Student: A tryptophan stands out at this site on a cupin domain protein from Jiangella. The binder is a nanobody.

The target sequence: MRIQRRGEQAITAPQVHDGPGELTIDRYFPGVSRLPVSVHVWEFPPGAGEGPHTHDEDDSLAELYLVVRGSVRVTSGDETAELHEGDALYAAPGEEHGVLNHTDRPATLVLVWGPPAVTAPGSPTR

The starting nanobody: QVQLVESGGGLVQAEGSLRLSCLVSGDSFGLVAMGWYRQAPGKQREFVARIFLYVNAKYADSVRGRFTISKDNSKKTLYLQMGSLQPEDTAVYYCRLLDVYTYWGQGTQVTVSS

This is the structural model for those sequences.
Amino acid sequence: MRIQRRGEQAITAPQVHDGPGELTIDRYFPGVSRLPVSVHVWEFPPGAGEGPHTHDEDDSLAELYLVVRGSVRVTSGDETAELHEGDALYAAPGEEHGVLNHTDRPATLVLVWGPPAVTAPGSPTR
Amino acid sequence: QVQLVESGGGLVQAEGSLRLSCLVSGDSFGLVAMGWYRQAPGKQREFVARIFLYVNAKYADSVRGRFTISKDNSKKTLYLQMGSLQPEDTAVYYCRLLDVYTYWGQGTQVTVSS
Repeated sequence: MRIQRRGEQAITAPQVHDGPGELTIDRYFPGVSRLPVSVHVWEFPPGAGEGPHTHDEDDSLAELYLVVRGSVRVTSGDETAELHEGDALYAAPGEEHGVLNHTDRPATLVLVWGPPAVTAPGSPTR
Repeated sequence: QVQLVESGGGLVQAEGSLRLSCLVSGDSFGLVAMGWYRQAPGKQREFVARIFLYVNAKYADSVRGRFTISKDNSKKTLYLQMGSLQPEDTAVYYCRLLDVYTYWGQGTQVTVSS
């Protein structure tokens, strides 16, 4: 059994994708986990955010953001939505996305990311 | 501070082999998403291969079956094993690390002669 305490692998990350403010990003079991995804916890102070961006299509990376405390505003192209505790954003590979804590309270999100599973061409239908 | 340093380039004859290395120093970020890109003279930089975590590798079609990406987290090193090299593989090869930010190395020259 391996235990990681909150904050042990945290970094301070200013201007993530040219976003406002400074995030705290706690990386869970970096260099240890054998899961096919990476897991982070992102702390968004009031007014802080991750700027709208896309990942390189050749990386083929998807991201899931789950709100566990507070609220955020998410963007994708011209679309905007507010997410509250228990709500989530899924960004498919190549989709533009951004996250902003537009509130006056801290927000906490869990980020899970990695390449999505692919169905091999000509796979059996059964 | 994260820095990426490529090595292992050089001059090799067609059908030959090379192994590139990329040493990561500073905060390693667990070496989550790493890859190789290349840029030939007068061309745009193009994707070669990437590895996510330990096993999820993806290759450009032009190198599939000839190149193998791997990494050794204990040595903080990414590798590109290049086999069956052709003159078209001549380029500067760049290492890339993606986590919260994207980091690039300075590149290493690979030259494949006829």

How are variants judged?

Tutor: Every structure and outcome here is computed, not measured. Each variant is built from and compared with the incumbent, the best design so far. Numbering runs sequentially along each chain, without an antibody scheme.

Student: Is binding lost with the binder substitutions Arg50 to Thr and Val100 to Glu?

Tutor: Yes, predicted binding declines. Threonine loses arginine's hydrogen bond to the backbone of target Asp59. Glutamate trades valine's contacts with target Val16 and Ile25 for Ala13, putting charge on a greasy surface. Either could hurt.

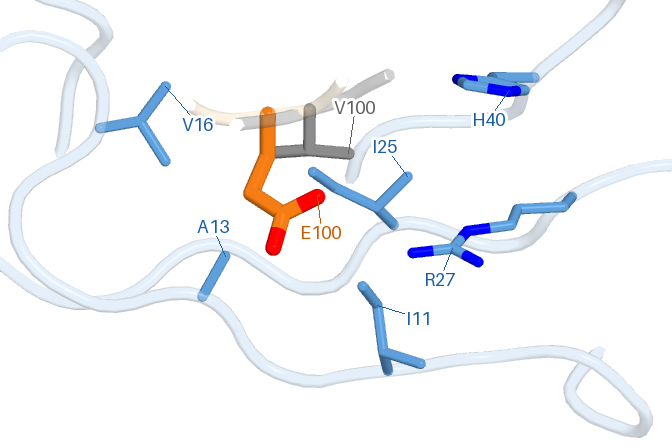
Val100 to Glu near target Ala13, Val16 and Ile25, with the old side chain gray, the new orange and target residues blue. Here and below, any dashes link polar atoms that lie close in one sampled model; the discussion ignores those that don't recur across predictions.

Student: After Gly30 to Arg and Arg96 to Ser, does the binder attach better?

Tutor: No, it is predicted to attach less well. Where glycine made little contact, Arg30 hydrogen-bonds to target Gln9 but may be repelled by nearby target Arg27. Serine also forfeits Arg96's salt bridge to target Asp59.

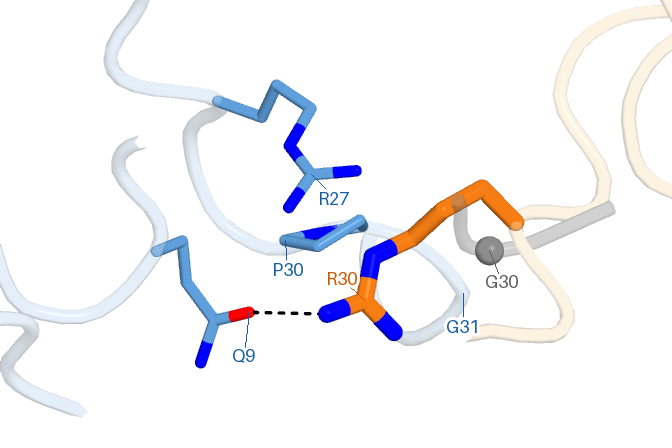
Gly30 to Arg, with target Gln9, Arg27 and Pro30.

Student: What is the binding consequence of Val55 to Asp with Ala57 to Ile?

Tutor: Enhanced predicted binding, making this the incumbent. Neither position steadily touches the target, before or after. Binder Ala33 now meets target Trp113, but the contacts leave the gain largely unexplained.

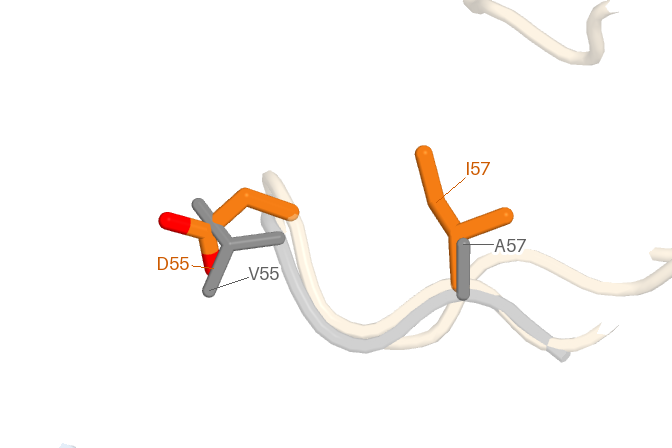
Val55 to Asp and Ala57 to Ile, with no target residue close enough to draw.

Student: Tighter or looser after Tyr54 to Trp and Asp99 to Tyr?

Tutor: Neither, really, in the prediction, so the incumbent stays. Position 54 moves its hydrogen bond from the backbone of target Gly31 to that of Ser33. Position 99 exchanges a salt bridge with target Arg27 for packing against that arginine and target His40. These trades may balance.

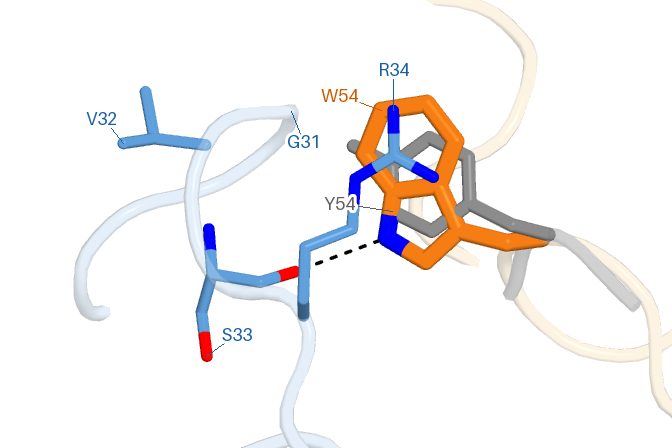
Tyr54 to Trp, with target Gly31, Ser33 and Arg34.

Student: Could Tyr54 to Glu with Asn56 to Asp give a tighter hold?

Tutor: No, a looser hold is predicted. Glutamate loses tyrosine's hydrogen bond to the backbone of target Gly31 and only grazes target Arg34. Position 56 still lies against target Pro115, though now charged. Their effects cannot be separated.

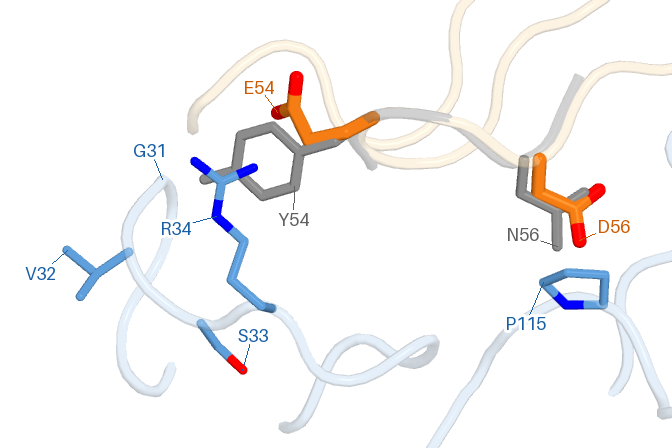
Tyr54 to Glu and Asn56 to Asp, with target Gly31, Arg34 and Pro115.

Student: Is binding lost with Phe29 to Glu and Val100 to Gly?

Tutor: Yes, predicted binding declines sharply. Position 29 shifts from target Arg27 to Pro30. Glycine has no side chain to replace valine's against target Val16 and Ile25, so lost nonpolar packing is a likely contributor.

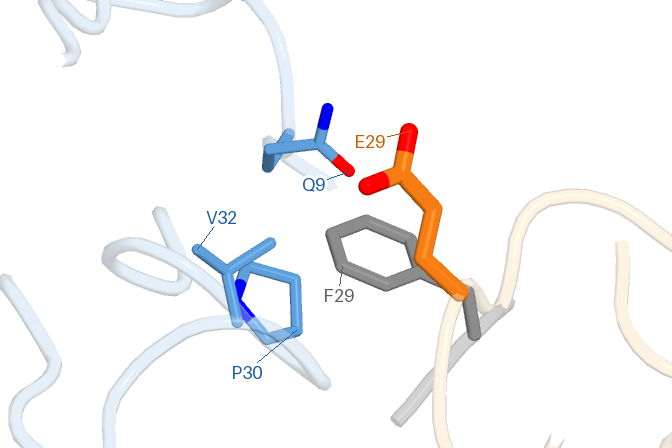
Phe29 to Glu, with the old binder overlaid on the new pose, near target Gln9, Pro30 and Val32.

Student: After Phe52 to Leu and Val100 to Leu, does it attach better?

Tutor: No, less well, as modelled. Phe52 spans target Val37, Leu61, Trp113, Gly114 and Pro115; leucine keeps only Leu61 and Pro115. Leu100 retains target Ile25 and reaches Ala13 and Trp42, but leaves Val16. Shape seems to matter beyond greasiness.

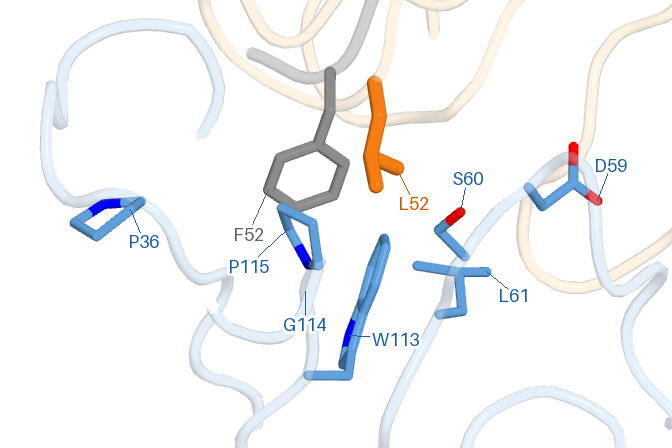
Phe52 to Leu, with target Leu61, Trp113 and Pro115.

Student: How would you summarise Ala33 to Leu with Leu53 to Ile?

Tutor: Enhanced binding is predicted, and both carry forward. Leu33 keeps alanine's contact with target Trp113 and adds target Leu61, plausibly filling hydrophobic space. Ile53 rests against target Pro36 and Val37 as leucine did. Neither earns the credit alone.

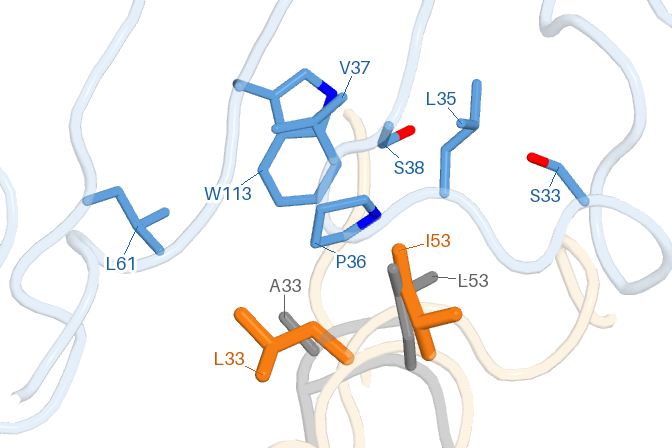
Leu53 to Ile and Ala33 to Leu, with target Pro36, Val37, Leu61 and Trp113.

Student: Tighter or looser after Arg96 to His and Leu98 to Arg?

Tutor: Looser, by prediction. Leu98 only brushed the target, whereas Arg98 hydrogen-bonds to target His55 and pairs with target Glu63. But histidine loses the salt bridge to target Asp59, and binder Asp27 loses its own to target Arg27. The losses apparently outweigh the gains.

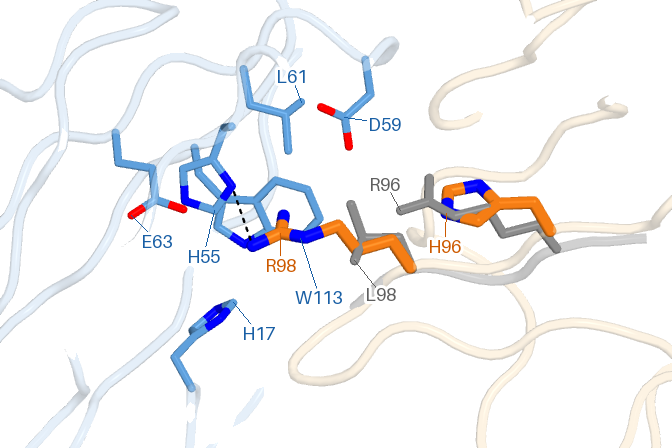
Leu98 to Arg and Arg96 to His, with target His55, Asp59 and Glu63.

Student: Could Asn56 to Trp with Leu98 to Tyr tighten the hold?

Tutor: No, the computed hold stays similar, and neither is kept. Both replace marginal contacts: Trp56 meets target Pro36, while Tyr98 hydrogen-bonds to target His55 and lies against target Leu61 and Trp113. Binder Tyr54 loses its hydrogen bond, perhaps offsetting these additions.

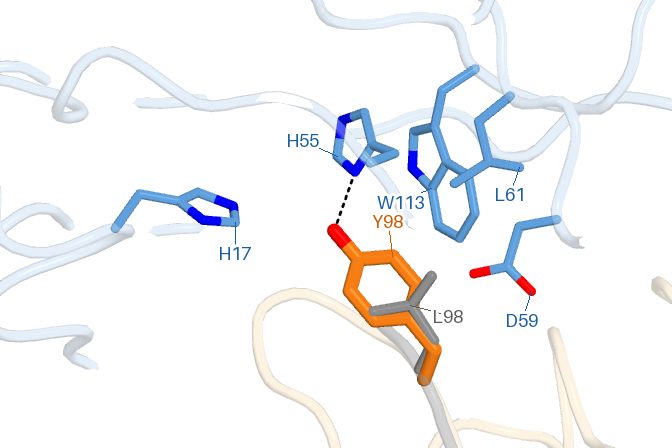
Leu98 to Tyr, with target His55, Leu61 and Trp113.

Student: Is binding lost with Leu33 to Met and Tyr101 to Ser?

Tutor: Yes, a large decline is predicted. Methionine preserves the contacts with target Leu61 and Trp113. Serine loses tyrosine's packing against target Ala13 and Val16 and its hydrogen bond to the backbone of target Pro14, making it the likelier cause.

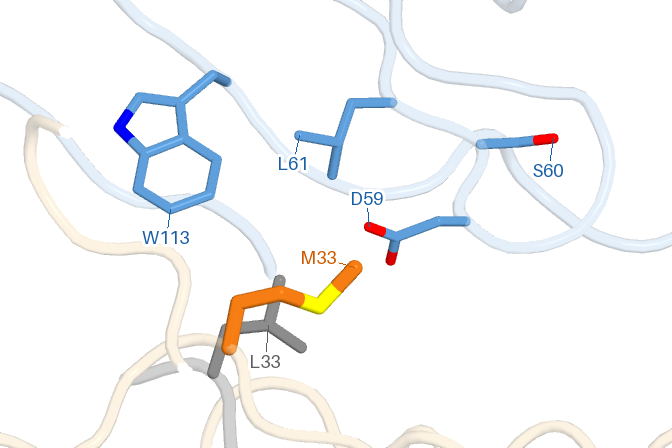
Leu33 to Met, with target Leu61 and Trp113.

Student: After Phe29 to Asp and Arg50 to Ile, does it attach better?

Tutor: No, it is expected to attach far less well. Aspartate gains a salt bridge to target Arg27 but gives up phenylalanine's contact with target Ile11. Isoleucine loses arginine's contact with target Pro115 and removes a positive charge beside acidic target residues, which may be costly.

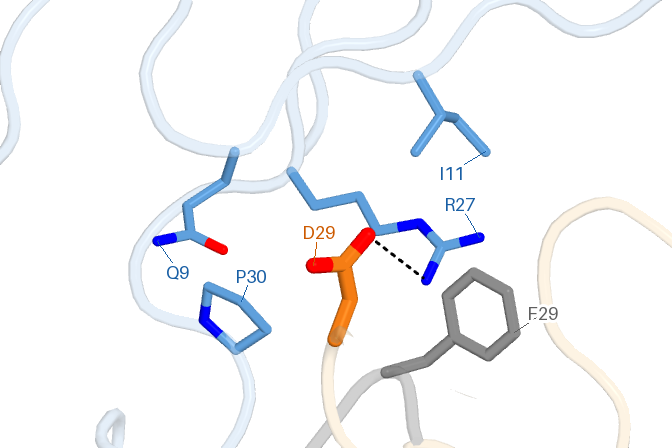
Phe29 to Asp, with target Ile11, Arg27 and Pro30.

Student: What is the consequence of Arg50 to Leu with Val100 to Gly?

Tutor: Greatly reduced predicted binding. In the incumbent, Arg50 touches target Pro115, and Val100 covers target Val16 and Ile25. The variant cannot be placed reliably, so its contacts offer no explanation.

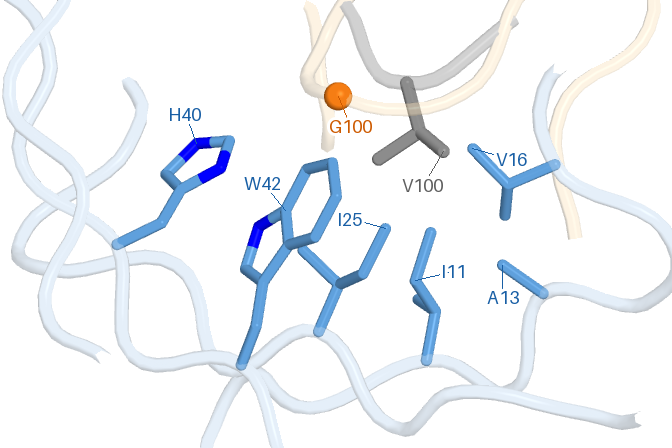
Val100 to Gly, with target Val16 and Ile25.

Student: Tighter or looser after Ile53 to Gly and Tyr54 to Glu?

Tutor: Tighter, in the prediction, and this becomes the incumbent. Position 53 releases target Pro36 and Val37, and position 54 releases target Gly31 and Arg34. Meanwhile, binder Ser28 gains a hydrogen bond to target Arg27, which binder Phe29 leaves. Binder Leu31 forms a backbone-to-backbone hydrogen bond with target Pro30 and meets target Ser38. Perhaps glycine lets the loops resettle. Glu54 also appeared in a losing variant, so it is not clearly helpful itself.

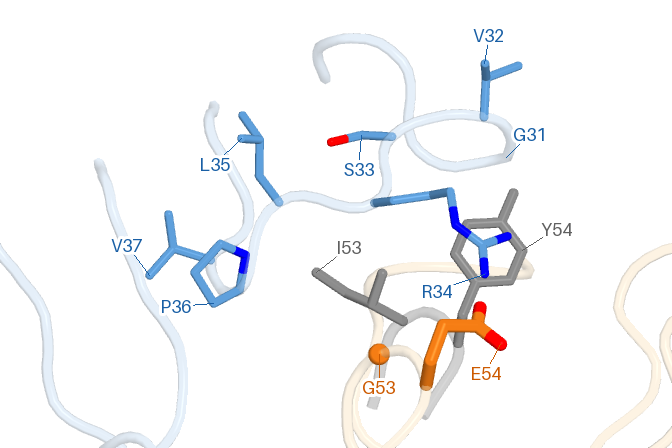
Ile53 to Gly and Tyr54 to Glu, with target Gly31, Arg34, Pro36 and Val37.

Student: Could Asp55 to Val with Arg96 to His tighten the hold?

Tutor: No, the modelled hold is looser. Arg96 bridges target Asp56 and Asp59; histidine, shorter and mostly neutral, holds neither. That probably matters, although position 55, still without steady contact, also reverses part of an earlier winning pair.

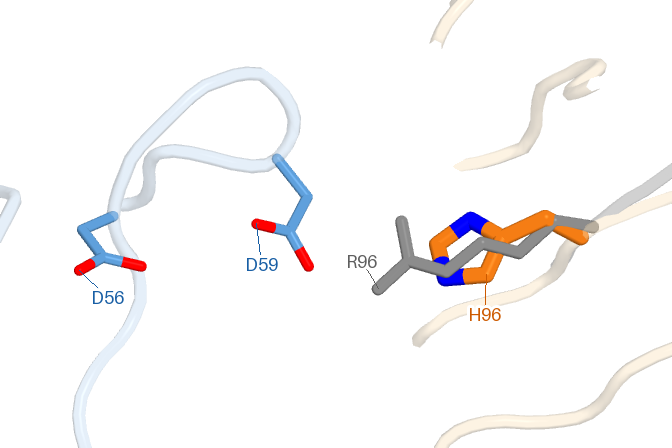
Arg96 to His, with target Asp56 and Asp59.

Student: Is binding lost with Phe29 to Ile and Thr102 to Val?

Tutor: No, predicted binding is preserved, and the incumbent stays. Phe29 by now only skims target Pro30 and Gly31, so there seems little to lose. Ile29 makes no lasting contact, nor does either residue at 102.

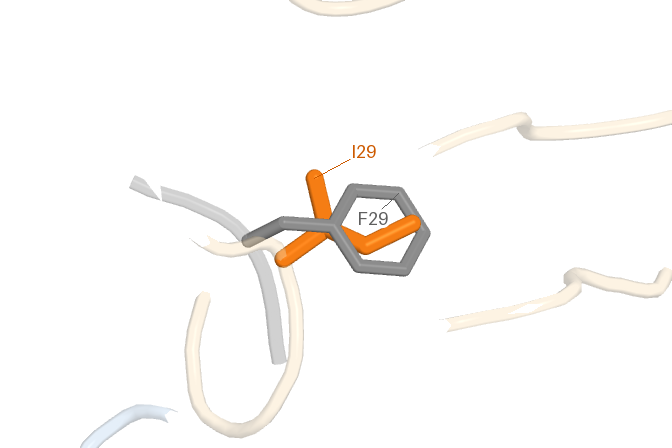
Phe29 to Ile, with no target residue close enough to draw.

Student: Which design is best overall?

Tutor: The one carrying Ala33 to Leu, Leu53 to Gly, Tyr54 to Glu, Val55 to Asp and Ala57 to Ile. It is predicted to bind far better than the start, with a confidently modelled interface.

Its sequence: QVQLVESGGGLVQAEGSLRLSCLVSGDSFGLVLMGWYRQAPGKQREFVARIFGEDNIKYADSVRGRFTISKDNSKKTLYLQMGSLQPEDTAVYYCRLLDVYTYWGQGTQVTVSS

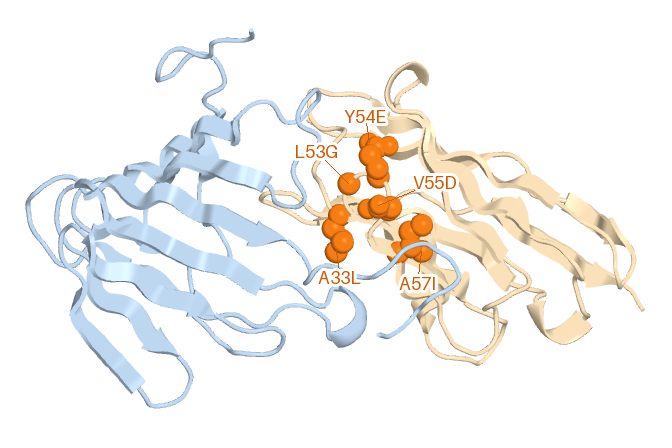
The final complex, with the target pale blue, the binder pale orange and side chains that differ from the start as orange spheres.

Student: What does this target want from a binder?

Tutor: The predictions favor well-fitted nonpolar side chains on two patches. At one, aromatic Phe52 covers target Trp113 and its neighbours, with Leu33 against target Leu61. At the other, compact Val100 and aromatic Tyr101 cover target Ala13, Val16 and Ile25.

They also favor positive charge, from Arg50, Lys58 and Arg96, facing target Asp56, Asp58 and Asp59, while binder Asp27 and Asp99 pair with target Arg27. Binder positions 53 and 54 need not touch the target.

Since substitutions come in pairs, individual roles remain inferences. Still, the predictions argue against replacing Arg50 or Arg96, shrinking Phe52 or Tyr101, resizing or charging Val100, or putting an acid at binder position 29.